The site on this target, a bacterial Ig-like domain-containing protein from Bacillales, posed a mixed chemical problem. Exposed backbone groups offered hydrogen bonds, nonpolar side chains offered packing, and acidic residues lay close to both. A 66-residue minibinder had to accommodate all three with a helix and neighbouring strands. All structures and binding effects described here were computed, not measured.

Target sequence: MKKYSLAAFCFTALILLITGCQPDDSQSTKDSDIYLTEEAPAQERPNSENGVTIKTEKAQYPTSVKDITVIIQNDSNTKYTTGIHIFLEKEVEDTWYRVPMKADSFTEPALVHPPDESSSMDFNVIDLKYELTPGKYRATLNGLAAPFEVVE

Starting binder sequence: MPTSIEGEVEIKAKSQRDLSEQLRAAARRVVAEHPGLPLEDILLTLRKISKKGGNVTYEVRFFFDN

Co-folded model of the target and the binder:
């Protein structure tokens, strides 16, 4: 009993030292995205549809950004109708997730984007439930998405 | 298709949530002035006028599409 316990103890201590000497960067990465628990309802979203294009004002933003301006360009000859709420999605390991918002349902009039016009709306970081973290994002409106990055 | 502006307001908002709440209230006021027109049929346009101190000011126009 004691002889086997002593040998097993040495093996166990050695294994623990090896494990403890290898920091796991994937755990640190996962901690920054722990709040992403709900997959986006659609994984593929176009930037444009029927002459309507959506984009962010900048391709990259610092984590300290307060507002992200989203530009909607309707180059068609018909009105385009959306809600007013922009949602964010974040890509983690090739899967898009919903970025949690403070409020999760909205009932308001439909927004019309006139033909041959550009309009803009700000997404406000204050609407997010958690801090904005670095990574690949997209701002969504209806079925369209405008990609952008958040960098340190 | 004929379109008429039934109301116009400037809204200063700190967030999408704040904007949504103000838009809903303004839409109800416009509908109250037009008997027989349901709230669900009202449409709007937004035009960003300015951004200051964490607030965005929008010009909002309400209309009905016939």
């Amino acid at each position: 009993m004691k002889k086997y316990s002593l040998a097993a103890f040495c093996f166990t201590a050695l294994i623990l030292l090896i494990t403890g000497c290898q920091p796991d960067d994937s755990q640190s990465t996962k901690d920054s995205d722990i709040y992403l628990t709900e997959e986006a309802p659609a994984q593929e979203r176009p930037n444009s549809e029927n002459g309507v294009t959506i984009k962010t004002e900048k391709a990259q933003y610092p984590t300290s950004v307060k507002d992200i301006t989203v530009i909607i360009q309707n180059d068609s000859n018909t009105k385009y109708t959306t809600g007013i709420h922009i949602f964010l999605e974040k890509e983690v390991e090739d899967t898009w997730y919903r970025v949690p918002m403070k409020a999760d349902s909205f009932t308001e009039p439909a927004l019309v984007h006139p033909p041959d016009e550009s309009s803009s709306m700000d997404f406000n970081v204050i609407d997010l439930k958690y801090e904005l973290t670095p990574g690949k994002y997209r701002a969504t409106l209806n079925g369209l998405a405008a990609p952008f990055e958040v960098v340190e | 298709m004929p379109t008429s502006i039934e109301g116009e307001v400037e809204i200063k908002a700190k967030s999408q949530r704040d904007l949504s709440e103000q838009l809903r209230a303004a839409a109800r006021r416009v509908v109250a002035e037009h008997p027989g027109l349901p709230l669900e049929d009202i449409l709007l346009t937004l035009r960003k006028i300015s951004k200051k101190g964490g607030n965005v000011t929008y010009e909002v126009r309400f209309f009905f599409d016939n």

Each step made substitutions in the binder and was compared with the parent sequence, the best design up to that point.

## Step 1: K48I and V56H

In short, K48I with V56H was predicted to bind far worse. On the binder's second strand, K48 had formed a salt bridge with target D122; isoleucine only packed against D122 and S120. On the third strand, histidine added a hydrogen bond to D122, where valine had simply packed. However, binder K51 and Y58 also lost their bonds to D122, suggesting a wider disturbance around this aspartate. The parent sequence was kept.

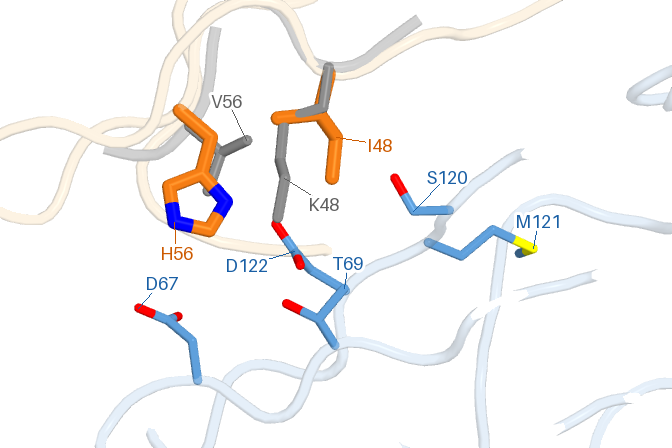
K48I and V56H near target D67, T69, S120, M121 and D122, with old side chains gray, new ones orange and target residues blue. The close-ups each come from a single predicted structure, whose polar contacts are dashed; the text follows the consensus of the predictions, so the two can differ.

## Step 2: K48I and F62I

For K48I with F62I, predicted binding moved in neither direction, and the parent sequence stayed. I48 again gave up the salt bridge, but packed along target S120 to D122 and made a backbone hydrogen bond to S120. Position 62, on the third strand, had little target contact to lose. The contrast with step 1 cast suspicion on V56H, although it was never tested alone.

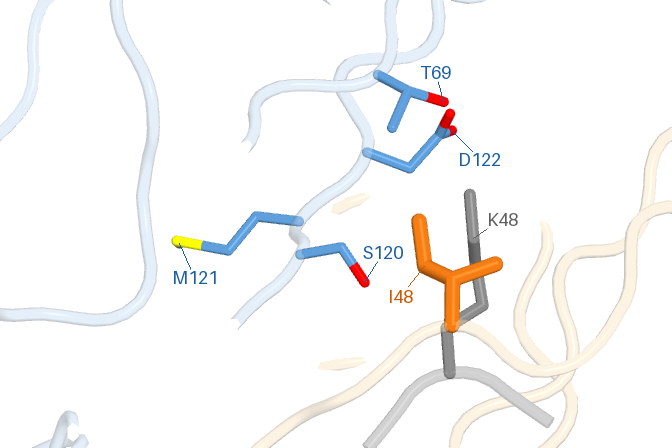
K48I beside target T69, S120, M121 and D122.

## Step 3: A27F and L44F

A27F with L44F signalled a large predicted loss of affinity and was discarded. In the helix, F27 packed against target P109, as alanine had. On the second strand, L44 had rested on target P109 and L111 while pairing its backbone with A110 and V112. Phenylalanine touched more residues but lost the backbone bond to A110. Two bulky rings near one proline may have strained the pairing.

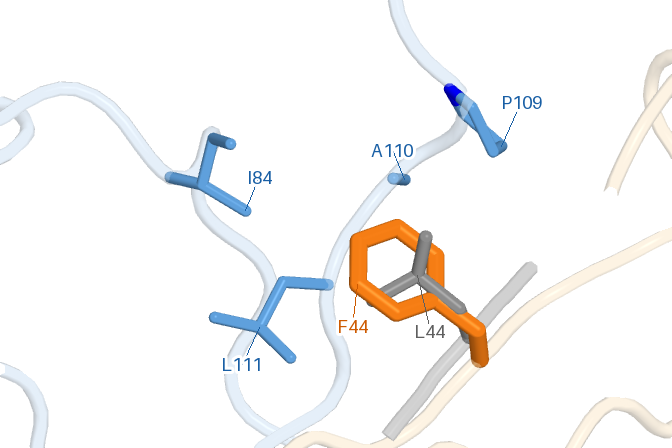
L44F among target I84, P109, A110 and L111.

## Step 4: R17L and K48E

The binder bearing R17L and K48E underperformed the parent sequence in the prediction and was dropped. Helix residue R17 had only grazed the target, whereas leucine packed against A103, F106 and D127. Glutamate at 48, however, replaced a salt bridge with a negative charge close to target D122. Repulsion plausibly outweighed any benefit from the new packing.

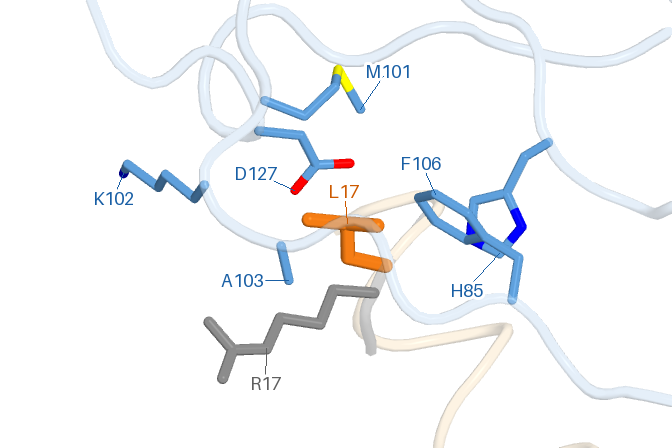
R17L near target H85, A103, F106 and D127.

## Step 5: L43A and D65N

In brief, L43A with D65N was predicted to bind more weakly, so neither substitution was retained. Shortening L43, on the second strand, removed most of its packing against target V112. In the terminal loop, neutral asparagine reduced the salt bridge with target K79 to a hydrogen bond. Either change could have accounted for the decline.

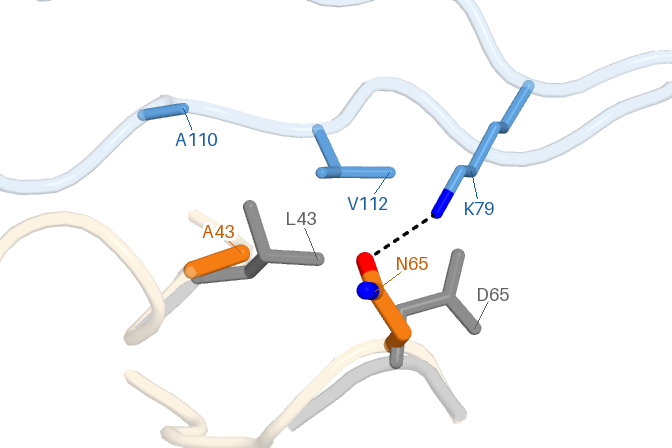
L43A and D65N with target K79, A110 and V112.

## Step 6: S20N

With S20N, predicted binding went down, and serine was kept. From the helix, its hydroxyl had hydrogen-bonded to target E108. The longer asparagine packed against I84 and F106 instead and lost that bond. The position appeared to suit a small donor better than an amide set against nonpolar groups.

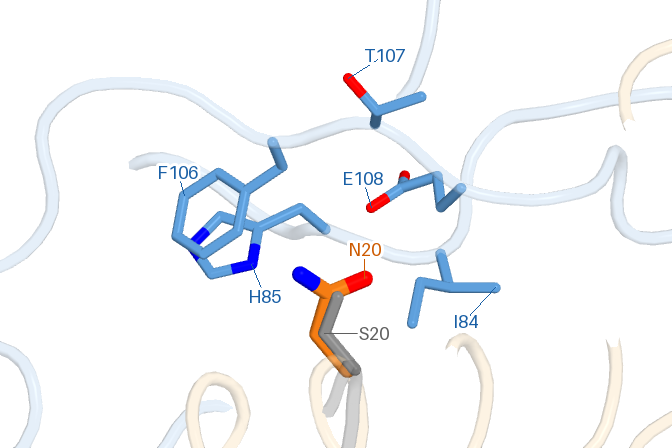
S20N among target I84, F106, T107 and E108.

## Step 7: K14R

K14R registered as probably neutral for predicted affinity and was not adopted. Both side chains, in the loop before the helix, only brushed target N124 and I126. Exchanging one long cation for another at the periphery altered little.

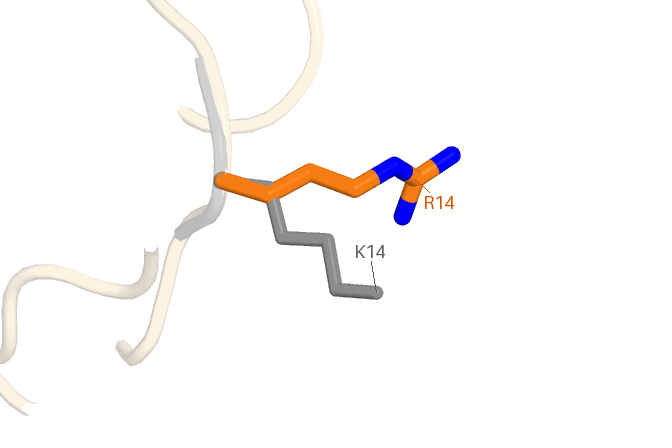
K14R, with no target residue close enough to be drawn.

## Step 8: K48E

The binder bearing K48E alone was predicted to bind less well than the parent sequence, which remained in place. Glutamate found a hydrogen bond to target S120 but put like charge beside D122. Binder L46 also lost its packing on target M121, and Y58 its bond to the D122 backbone. Since isoleucine had been tolerated here in step 2, repulsion seemed a better explanation than the missing salt bridge alone.

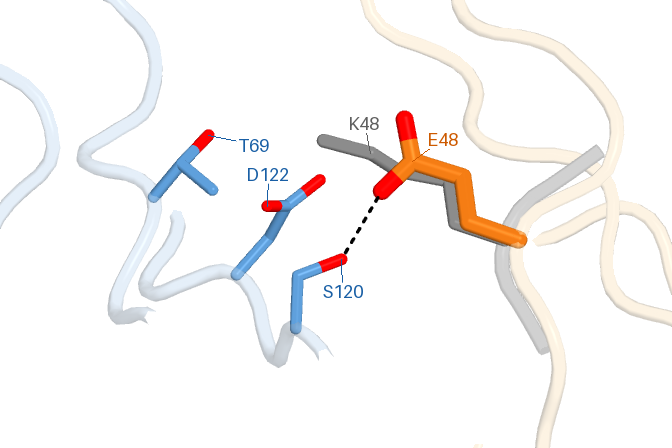
K48E beside target T69, S120 and D122.

## Step 9: L23A

Put briefly, L23A was predicted to bind better, and it became the parent sequence. Leucine had packed from the helix against target I84, which alanine scarcely reached. Elsewhere, binder Q16 gained packing on target F123, and K48 on S120. The smaller side chain may have let the binder settle more comfortably, though the contacts did not establish this. A hydrogen bond from binder R24 to target T107 vanished, as it had in several variants predicted to bind worse, so its loss was a poor guide to outcome.

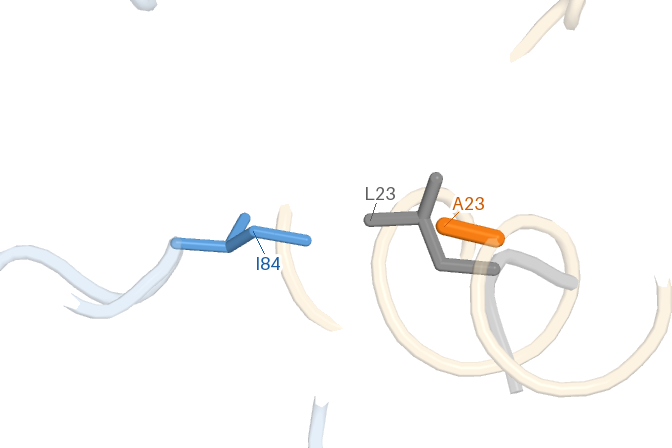
L23A beside target I84.

## Step 10: L44K and K51Y

For L44K with K51Y, the predicted direction was steeply downward, and both were rejected. The variant could not be placed reliably on the target, so only the parent's contacts offered clues. Lysine would have brought charge to the nonpolar patch at target P109 and L111. Tyrosine, further along the second strand, could not reproduce the salt bridges from K51 to target D67 and D122.

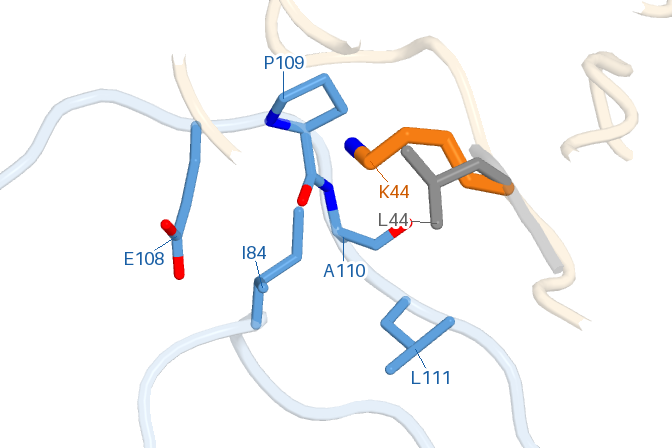
L44K, laid onto the earlier design's pose, near target I84, P109, A110 and L111.

## Step 11: S15E and Q16H

S15E with Q16H pointed to a severe loss of predicted affinity and was set aside. Again the bound arrangement was uncertain. Loop residue S15 had hydrogen-bonded to target D127, which glutamate might repel. At the start of the helix, Q16 had packed against target H85 and F123 and bonded to the I86 backbone, a geometry that a rigid ring might not match.

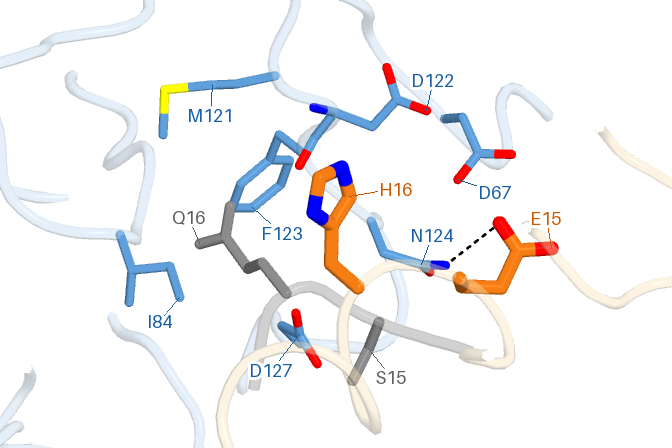
Q16H and S15E near target I84, D122, F123, N124 and D127.

## Step 12: A27L and L44S

The binder bearing A27L and L44S fell short of the parent sequence in predicted binding and was not kept. L27 improved on alanine's faint contact with target P109. S44 preserved both backbone bonds and added a bond to the target A110 backbone, but gave up packing on P109 and L111. Strand pairing apparently needed nonpolar support, although the two substitutions were not separated.

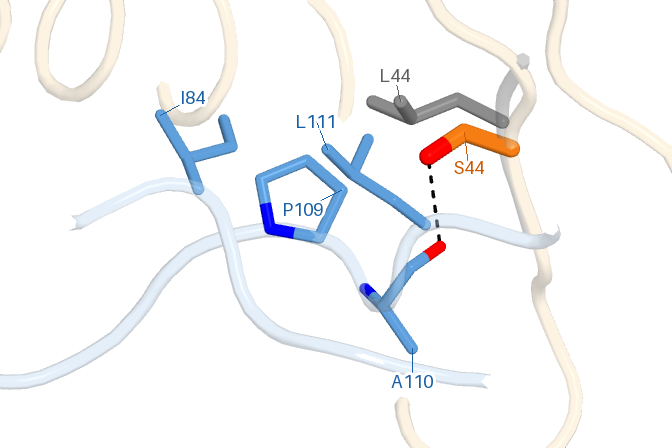
L44S near target I84, P109, A110 and L111.

## Step 13: R17K and I42Q

The summary for R17K with I42Q was much weaker predicted binding, leaving the parent sequence unchanged. R17 by now packed against target A103 and F106, whereas lysine made only glancing contacts. Loop residue Q42 retained isoleucine's packing on target P109 and added a backbone bond to A110. Meanwhile, binder S15 and S20 lost their bonds to target D127 and E108. Gains along the strand may have come at the helix's expense.

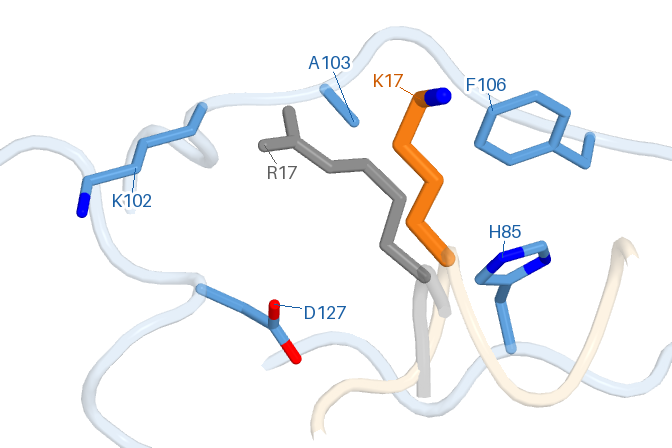
R17K near target H85, A103, F106 and D127.

## Step 14: I42F and L46Q

With I42F and L46Q, predicted binding fell sharply, and the pair was abandoned. Despite its size, F42 largely lost contact with target P109. On the second strand, L46 had bridged target L111 and M121, but polar glutamine contacted only L111. Binder K51 and Y58 also released target D122, suggesting that nonpolar packing had helped hold these polar contacts in position.

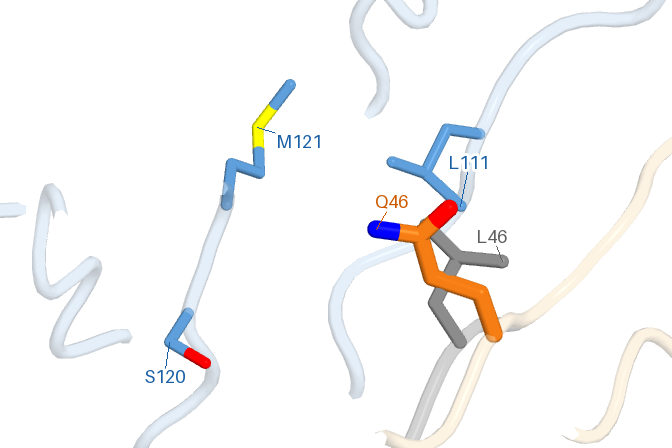
L46Q near target L111, S120 and M121.

## Step 15: Q16R and L44Y

Q16R with L44Y was marked as a major predicted loss and was not carried forward. No dependable bound structure emerged. Both substitutions enlarged residues that had combined packing with hydrogen bonds to the target backbone: Q16 at I86, and L44 at A110 and V112. Crowding was plausible at either site.

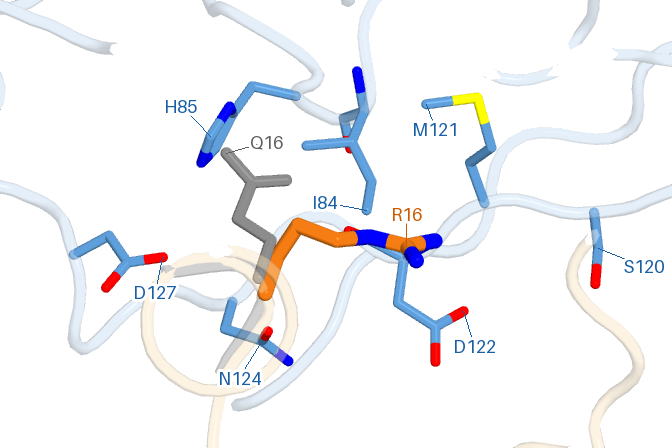
Q16R near target I84, H85, M121, D122, N124 and D127.

## Step 16: S15G and Q16T

The binder bearing S15G and Q16T outperformed the parent sequence in the prediction and replaced it. Glycine gave up serine's bond to target D127. Threonine kept the hydrogen bond to the target I86 backbone, packed against H85, I86 and M121, and traded backbone bonds to N124 and D127 for one to D122. Binder K14 and R17 also gained packing. Smaller residues may have allowed a closer approach, but neither substitution could be credited alone.

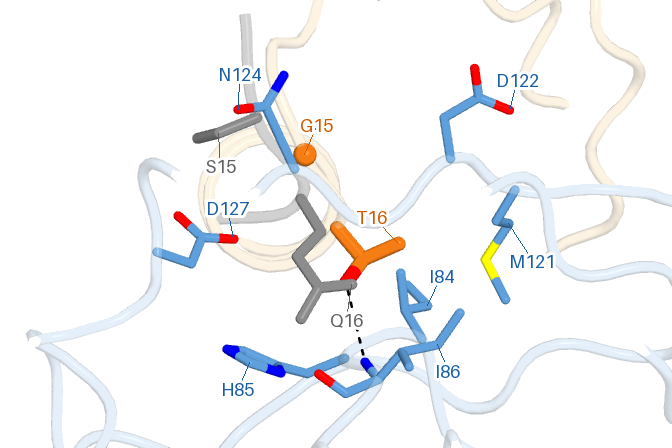
Q16T and S15G near target H85, I86, M121, D122, N124 and D127.

## What the target asks of a binder

The best design carried S15G, Q16T and L23A. It was predicted to bind far better than the starting sequence, with a confidently modelled interface.

Final binder sequence: MPTSIEGEVEIKAKGTRDLSEQARAAARRVVAEHPGLPLEDILLTLRKISKKGGNVTYEVRFFFDN

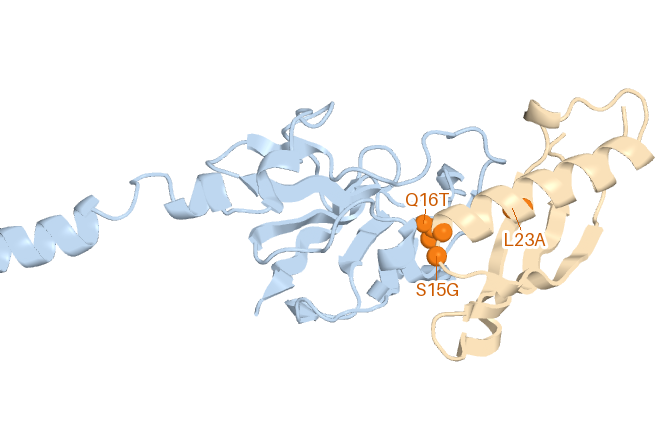
The final complex, with the target pale blue, the binder pale orange and side chains that differ from the start as orange spheres.

The predictions favored a second strand paired with target A110 and V112, supported by leucines at binder positions 43, 44 and 46 that covered target P109, L111, V112 and M121. They also favored complementary charges: binder K48 and K51 near target D122, R17 near D127, and D65 near K79. Along the helix and its preceding loop, small residues were preferred: glycine at 15 together with threonine at 16, serine at 20 to reach target E108, and alanine at 23.

The clearest things to avoid were negative charge at 48 and asparagine at 20, each tested alone. Paired substitutions also argued against aromatic or polar residues at 44, a polar residue at 46, and bulk at 16. Additional contacts did not by themselves improve predicted binding, and both advances came from making side chains smaller.